# A helical minibinder against a DUF4783 protein

The target is a DUF4783 domain-containing protein from Marinilabiliaceae. The site is a face of its β-sheet, together with the tail at its C-terminus.

Target sequence: MNIQRSTSISGKIVVALFLMLSTAGHAQFPSAIVQATNAADADELSKYFNSKIELVLPEKTGVCSDAQAKLVLNEFFKKNPVTSFRVIHQGIRESSSFAIGKYQSGSTNYRFYFLTKNKDSKTYIHQLRIERQDD

The starting minibinder, 80 residues long: DEELEDEVAEILAKELKKLGPKALYNVLKALYKLAMKSNSSEVSDSIYAILFRLIAKMAPHFEDQEELEDIVYDAFMAAQ

In silico complex, binder last:
């Protein structure tokens, strides 16, 4: 039996969509980006990179190509395997959005900052900042 | 904790409803700056939790939600 029609699953989906859409009626920060990050999957995440993306990481800062960003981020995920990732704050303005997330790798905490823009119904990451936390 | 964060957000929201959108922008920007400058994930997590709750408490005060969203986004960008 498909429980989606008759149970709390449908209610949870509606609430989640409402929270993601309620602030704007416009583009929300894409769940696909969150899911790729939570999987530490640089290949999947790179599908959302703009052709030029600003990276700010402990070991690398600058504007790079999507291919360079994929390599850098893959190395970060290899050195820092994901324990958990969740978005703790986000906002939108028209076709732009930002998200602030908590990335845990064992006992090490990182703060992720995404800046995205929509163009032609596609979402592109324009900036990704990763900052190590002291605790 | 969640209870303290909600109490702080409630106090801020009450004052900011009286003071208007420019005050809201300045408070949001200051909070984003504090969170971004903190090296403690516990401190920054708490500030972002307060930010989230404050914005949620301000939402019913705004007839135009796009205005609130613009204030939030602009405060974030200015704090970077």
């Amino acid at each position: 039996m498909n429980i989606q029609r008759s149970t709390s699953i449908s209610g949870k989906i509606v609430v989640a969509l409402f929270l993601m859409l309620s602030t704007a009626g416009h583009a929300q920060f894409p769940s696909a980006i969150v899911q790729a990050t939570n999987a530490a999957d640089a290949d999947e995440l790179s599908k959302y990179f703009n052709s030029k993306i600003e990276l700010v990481l402990p070991e690398k800062t600058g504007v790079c190509s999507d291919a360079q960003a994929k390599l850098v981020l893959n190395e970060f995920f290899k050195k820092n395997p994901v324990t958990s990732f969740r978005v703790i704050h986000q906002g939108i303005r028209e076709s732009s959005s930002f998200a602030i997330g908590k990335y845990q790798s064992g006992s090490t905490n990182y703060r992720f900052y995404f800046l995205t823009k929509n163009k032609d119904s596609k979402t592109y990451i324009h900036q990704l900042r990763i900052e190590r936390q002291d605790d | 904790d969640e209870e303290l964060e909600d109490e702080v957000a409630e106090i801020l929201a009450k004052e900011l409803k009286k003071l208007g959108p420019k005050a809201l922008y300045n408070v949001l920007k200051a909070l984003y700056k504090l969170a971004m400058k903190s090296n403690s994930s516990e401190v920054s997590d708490s500030i972002y939790a307060i930010l989230f709750r404050l914005i949620a408490k301000m939402a019913p005060h705004f007839e135009d939600q796009e205005e609130l969203e613009d204030i939030v986004y602009d405060a974030f960008m200015a704090a970077q």

All structures here are computed, and every outcome comes from comparing predicted interfaces, with nothing measured. Each design is an edited version of the best design so far, and edits always refer to the binder.

## The loop and its flanking helices

What does N39K do? Asn39 sits in the binder's loop between helices 2 and 3, where it rests against the target's Asp134 and shares a backbone-to-backbone hydrogen bond with it.

Result: The design is predicted to bind better, and N39K is carried forward. Lys39 makes the same contacts, and the binder's Tyr32 now touches the target's Phe98. A positive charge probably suits the acidic end of the target, Asp134 and Asp135.

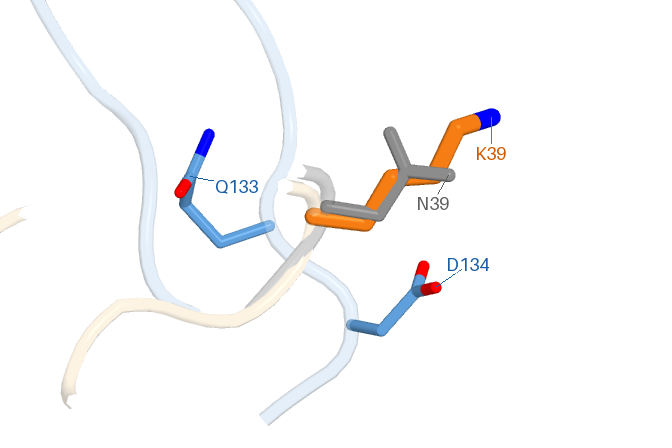
N39K beside the target's Gln133 and Asp134, with the old side chain in gray, the new one in orange and target residues in blue. Only one of the repeated predictions is pictured each time, with dashes for its possible hydrogen bonds; the discussion ignores those that don't recur across predictions.

How does an aromatic ring fare in M36F? Met36, on binder helix 2, lies against the target's Tyr113.

Result: This design comes out behind in the prediction. Phe36 still meets Tyr113 and adds a backbone hydrogen bond to the target's Arg111. However, the binder's Tyr32 leaves the target's Phe98, and the binder's Tyr48 loses its hydrogen bond to Tyr113. The rigid ring may crowd its neighbours.

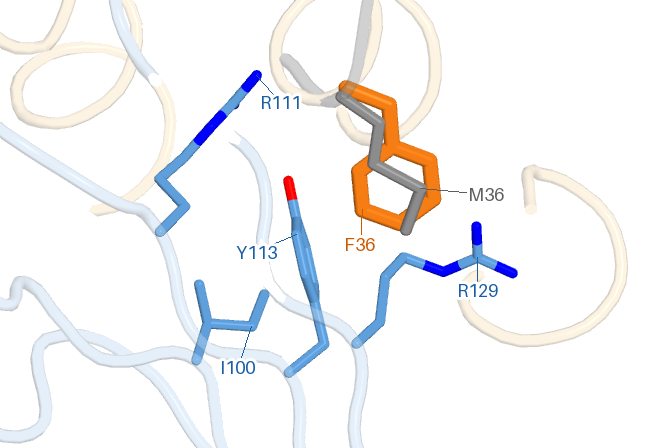
M36F with the target's Ile100, Arg111, Tyr113 and Arg129.

What happens when Y48V puts a small, branched side chain on helix 3? Tyr48 covers the target's Ile88, His89 and Ile100 and hydrogen-bonds to its Tyr113.

Result: The edit is predicted to be deleterious. Val48 touches Ile88 and His89 but no longer reaches Ile100 or Tyr113. It is probably too short to cover this largely nonpolar patch.

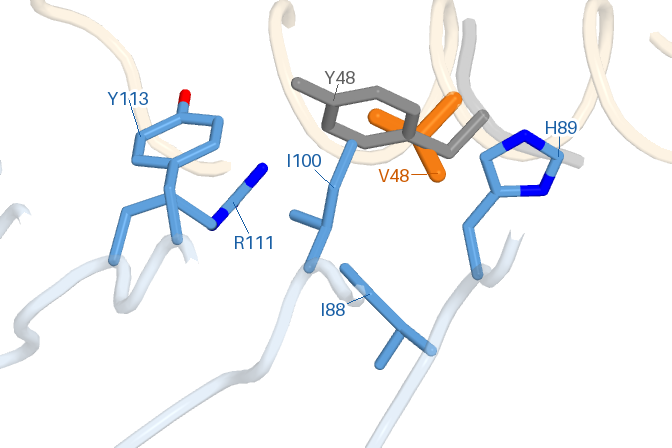
Y48V among the target's Ile88, His89, Ile100, Arg111 and Tyr113.

And Y32L, which trades an aromatic side chain on helix 2 for an aliphatic one? Tyr32 hydrogen-bonds to the target's His89 and lies against both His89 and Phe98.

Result: The design is predicted to bind far worse. The binder cannot be placed on the target with confidence, so there are no new contacts to interpret. Leucine lacks both the flat ring and the hydroxyl, and either could matter.

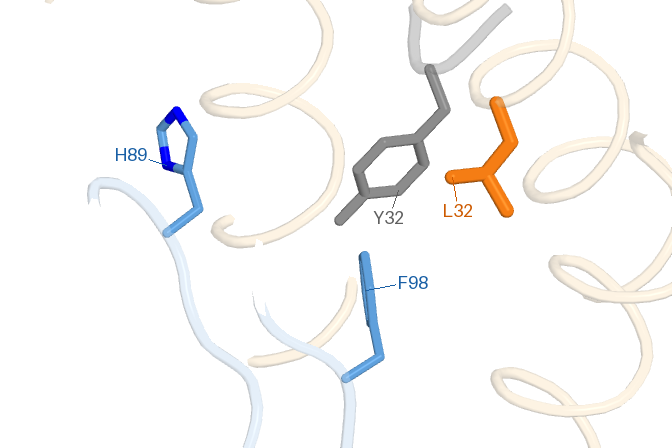
Y32L with the target's His89 and Phe98.

What about a polar side chain at position 48, as in Y48N? The edit again replaces the tyrosine that spans the target's Ile88, His89, Ile100 and Tyr113.

Result: Predicted binding is worse, and Tyr48 stays. Asn48 keeps only Ile88 as a partner. Contacts appear elsewhere, including one between the binder's Tyr32 and the target's Ile100, but they apparently do not make up for the surface that the ring covered.

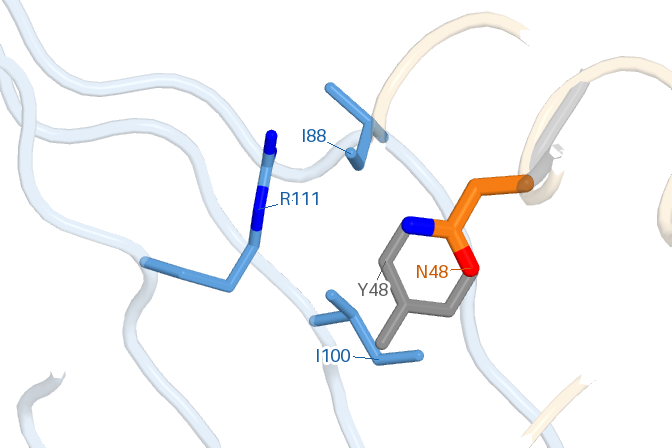
Y48N near the target's Ile88, Ile100 and Arg111, with the old binder laid onto the new pose.

## Helix 4, helix 2 and the loop

How does helix 4 respond to E69I/V72P? Glu69 only grazes the target's Ile92 and Arg93, while Val72 sits against its Phe98.

Result: The pair comes out behind in the prediction. Ile69 just brushes Ile92, and Pro72 has little contact with Phe98. Proline lacks the backbone NH that a helix uses for hydrogen bonding, which makes it a plausible cause, but the effects of the two edits cannot be separated.

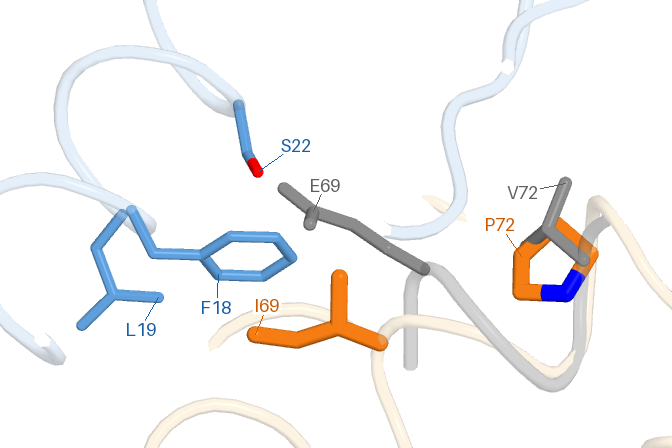
E69I/V72P with the target's Phe18, Leu19 and Ser22, the old binder superimposed on the new pose.

What if binder position 36 becomes small and polar, through M36N? The methionine being replaced leans on the target's Tyr113.

Result: The edit is predicted to be neutral and is not kept. Asn36 makes only glancing contact with the target's Arg111 and Tyr113, so methionine's packing seems to contribute little. The binder's Tyr48 loses its hydrogen bond to Tyr113 here too, which suggests that this loss alone does not explain M36F.

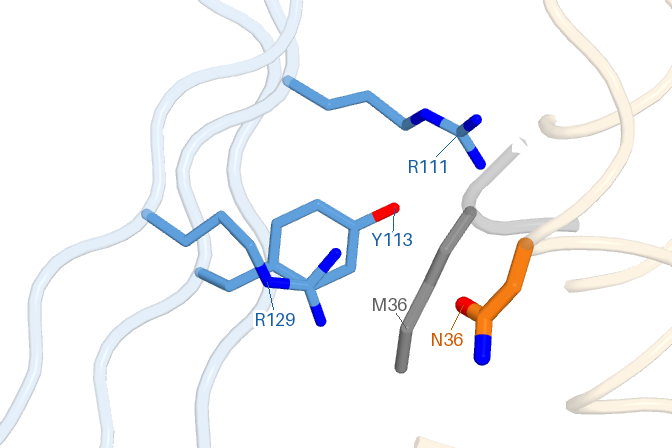
M36N facing the target's Arg111, Tyr113 and Arg129.

What follows from K39Q, a long but uncharged side chain in the loop? Lys39 lies against the target's Asp134, their backbones joined by a hydrogen bond.

Result: The design is predicted to bind worse, so Lys39 remains. Gln39 preserves the contacts with Asp134, though the binder's Tyr32 slips off the target's Phe98. Both neutral amides, asparagine and glutamine, trail lysine, which supports the inference that charge is what helps here.

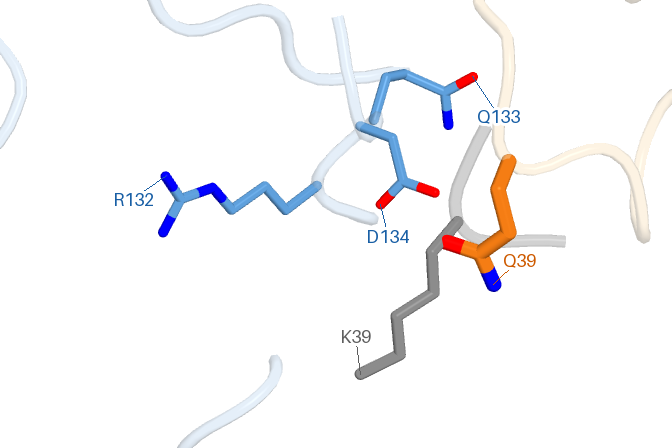
K39Q alongside the target's Arg132, Gln133 and Asp134.

How does glutamine do on helix 2, in Y32Q? Tyr32 offers a hydrogen bond to the target's His89 and a packing surface to His89 and Phe98.

Result: This design falls far behind in the prediction, and no reliable placement of the binder emerges. Glutamine can form hydrogen bonds, so that ability alone seems insufficient to stand in for tyrosine.

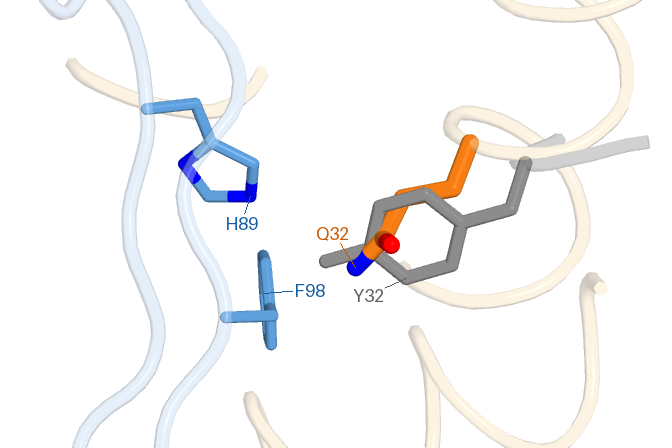
Y32Q with the target's His89 and Phe98.

## Helix 3 and the loop leading into it

What does S41T/S44Y do at the start of helix 3? Ser41 touches the target's Gln133 and hydrogen-bonds to its Asp135, while Ser44 hydrogen-bonds to its Arg111.

Result: Together the edits are predicted to be deleterious. Thr41 adds a hydrogen bond to Gln133, and Tyr44 meets the target's Ile88 and Arg111 and bonds to its Tyr113. Yet the binder's Lys39 loses its backbone bond to the target's Asp134, and the binder's Asp45 loses its salt bridge to Arg111. The added bulk may shift the binder away from better interactions, though neither edit can be blamed alone.

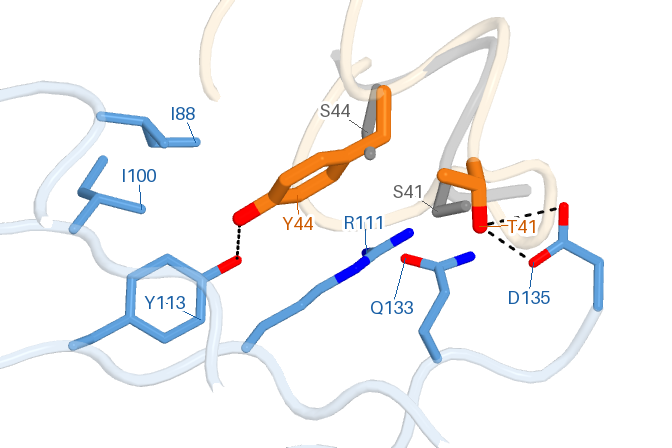
S41T/S44Y amid the target's Ile88, Arg111, Tyr113, Gln133 and Asp135, with the old binder laid onto the new pose.

And the nearby pair S38T/E42K? Ser38, in the loop, lightly touches the target's Gln133, and Glu42, on helix 3, makes a backbone hydrogen bond to the target's Asp135.

Result: The pair comes out ahead in the prediction, and both edits join N39K in the best design so far. Thr38 and Lys42 keep the old contacts. The binder's Ser41 gains a backbone hydrogen bond to the target's Arg111, while its Tyr32 loses touch with the target's Phe98. Reversing a negative charge beside the acidic tail is a likely reason, but E42K is not tested alone.

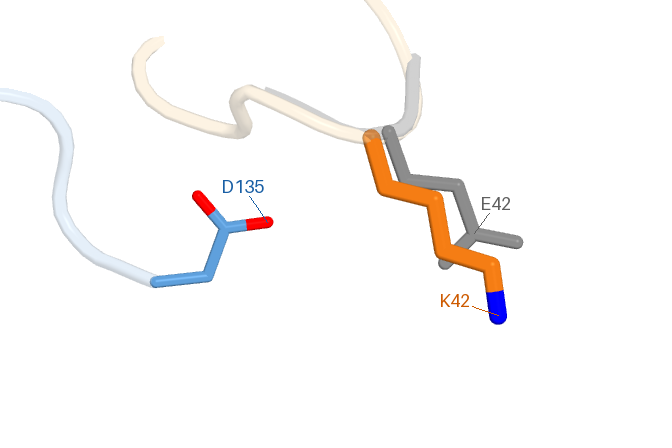
E42K next to the target's Asp135.

Farther along helix 3, what does F52N change? The large, nonpolar Phe52 only skims the target's His89.

Result: The edit is predicted to be beneficial and is carried forward. Asn52 hydrogen-bonds to His89 and to the backbone of the target's Ile88. A short amide probably satisfies polar groups on this strand that a phenyl ring cannot pair with.

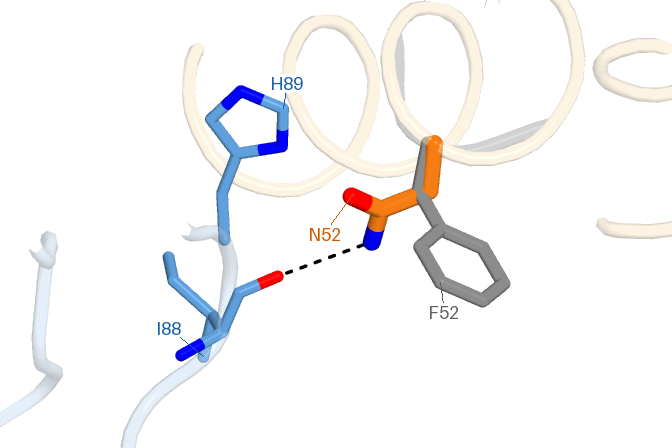
F52N beside the target's Ile88 and His89.

## Across the face of the sheet

How does a branched side chain do on helix 2, in M36I? In the best design so far, Met36 still rests on the target's Tyr113.

Result: Predicted binding is about the same, and Met36 stays. Ile36 rests on Tyr113 as well. With methionine, asparagine and isoleucine faring alike, the position looks tolerant of anything tried short of phenylalanine's bulk.

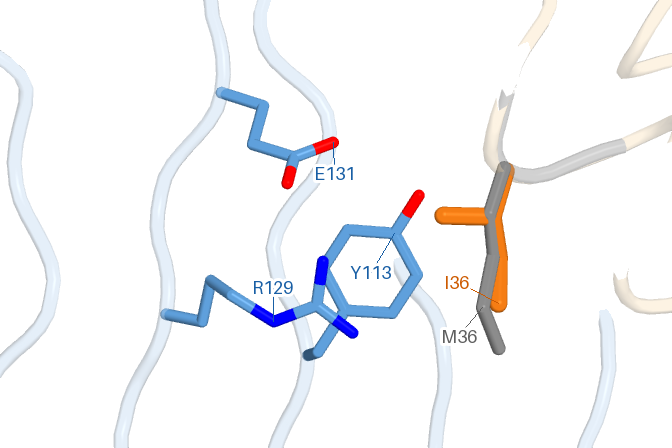
M36I with the target's Tyr113, Arg129 and Glu131.

What of Y32K, which brings a long, charged hydrogen-bond donor? Tyr32 is bonded to the target's His89 and, in the best design so far, lies against both His89 and Phe98.

Result: The edit is predicted to be strongly deleterious. Lys32 keeps the bond and the packing with His89 but misses Phe98, and the binder's Ser40 loses its hydrogen bond to the target's Asp135. Taken with leucine and glutamine, this points to a need for the aromatic ring. The Phe98 contact alone is an unlikely explanation, since S38T/E42K loses it and still comes out ahead.

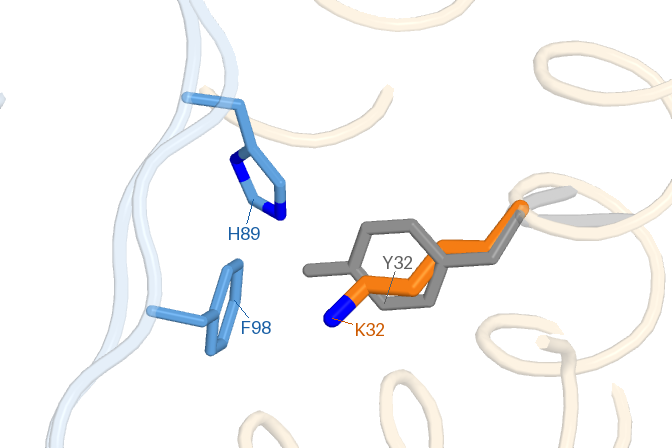
Y32K near the target's His89 and Phe98, with the old binder superimposed on the new pose.

What happens when Y48F removes just a hydroxyl from helix 3? At this stage Tyr48 covers the target's Ile88, His89 and Ile100, without its earlier hydrogen bond to Tyr113.

Result: The design comes out level in the prediction, and Tyr48 is retained. Phe48 covers the same residues and also the target's Arg111, while the binder's Ser41 loses its backbone bond to that arginine. Since valine and asparagine both fall behind, the ring appears to matter and the hydroxyl to be optional.

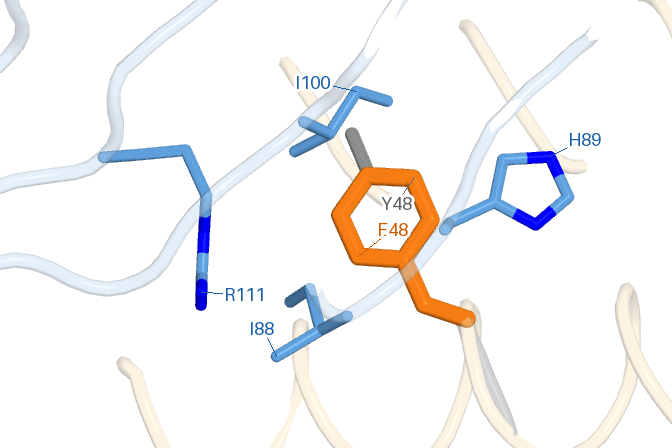
Y48F among the target's Ile88, His89, Ile100 and Arg111, with the old binder laid onto the new pose.

What is the effect of M77A on helix 4? Met77 lies against the target's Leu115.

Result: The edit is predicted to be neutral and is not carried forward. Ala77 has no consistent contact with the target. Elsewhere, the binder's Gln80 gains a hydrogen bond to the target's Gln127, and its Ser41 loses one to the target's Asn109. Methionine may be dispensable because the binder's Tyr73 also covers Leu115.

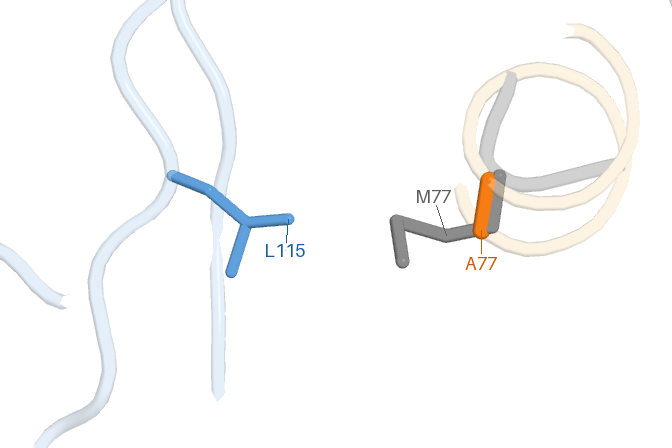
M77A opposite the target's Leu115.

And D45G, which removes a side chain from helix 3? Asp45 forms salt bridges with the target's Lys102 and Arg111.

Result: The design is predicted to bind about as well, and Asp45 stays. Gly45 scarcely reaches Arg111, the salt bridges are gone, and the binder's Ser41 loses hydrogen bonds to the target's Asn109 and Asp135. The binder's Glu66 is no longer close to the like-charged Glu94 of the target, but the contacts do not fully explain the tie. Exposed salt bridges often yield little, because water competes for both partners.

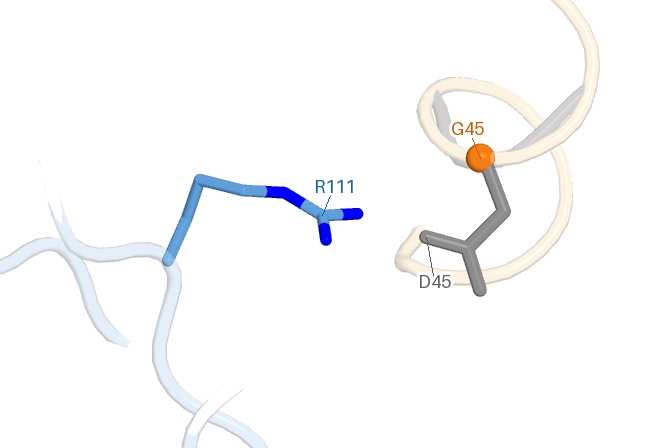
D45G near the target's Arg111, with the old binder superimposed on the new pose.

## The interface as a whole

The best design overall carries S38T/N39K/E42K/F52N. It is predicted to bind far better than the start, and its interface is modelled with confidence.

Its sequence: DEELEDEVAEILAKELKKLGPKALYNVLKALYKLAMKTKSSKVSDSIYAILNRLIAKMAPHFEDQEELEDIVYDAFMAAQ

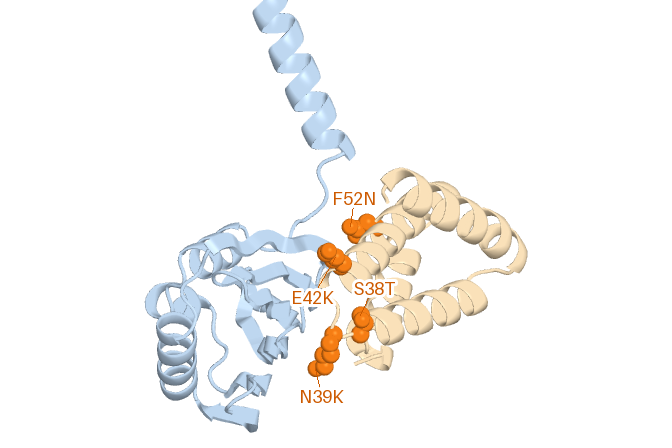
The whole final complex, with the target in pale blue, the binder in pale orange and the side chains that differ from the start as orange spheres.

So what does this target want from a binder? The predictions favor aromatic rings over the target's Ile88, His89, Phe98 and Ile100. The binder's Tyr32 is the most sensitive position tested, and position 48 accepts either tyrosine or phenylalanine. Next to them, binder position 52 does better with asparagine, which can hydrogen-bond to the target's strand.

Near the target's Asp134 and Asp135, the predictions favor positive charge: lysine at binder position 39 and probably at 42, although the latter is seen only together with Thr38. On helix 4, Tyr73 and Phe76 cover the sheet around the target's Phe98, but neither is edited, so their importance is inferred from contacts alone. Binder positions 36, 45 and 77 tolerate some change.

The predictions argue against leucine, glutamine or lysine at binder position 32, small side chains at 48, phenylalanine at 36 and neutral amides at 39. They also disfavor enlarging positions 41 and 44 together, and pairing isoleucine at 69 with a proline at 72 inside helix 4.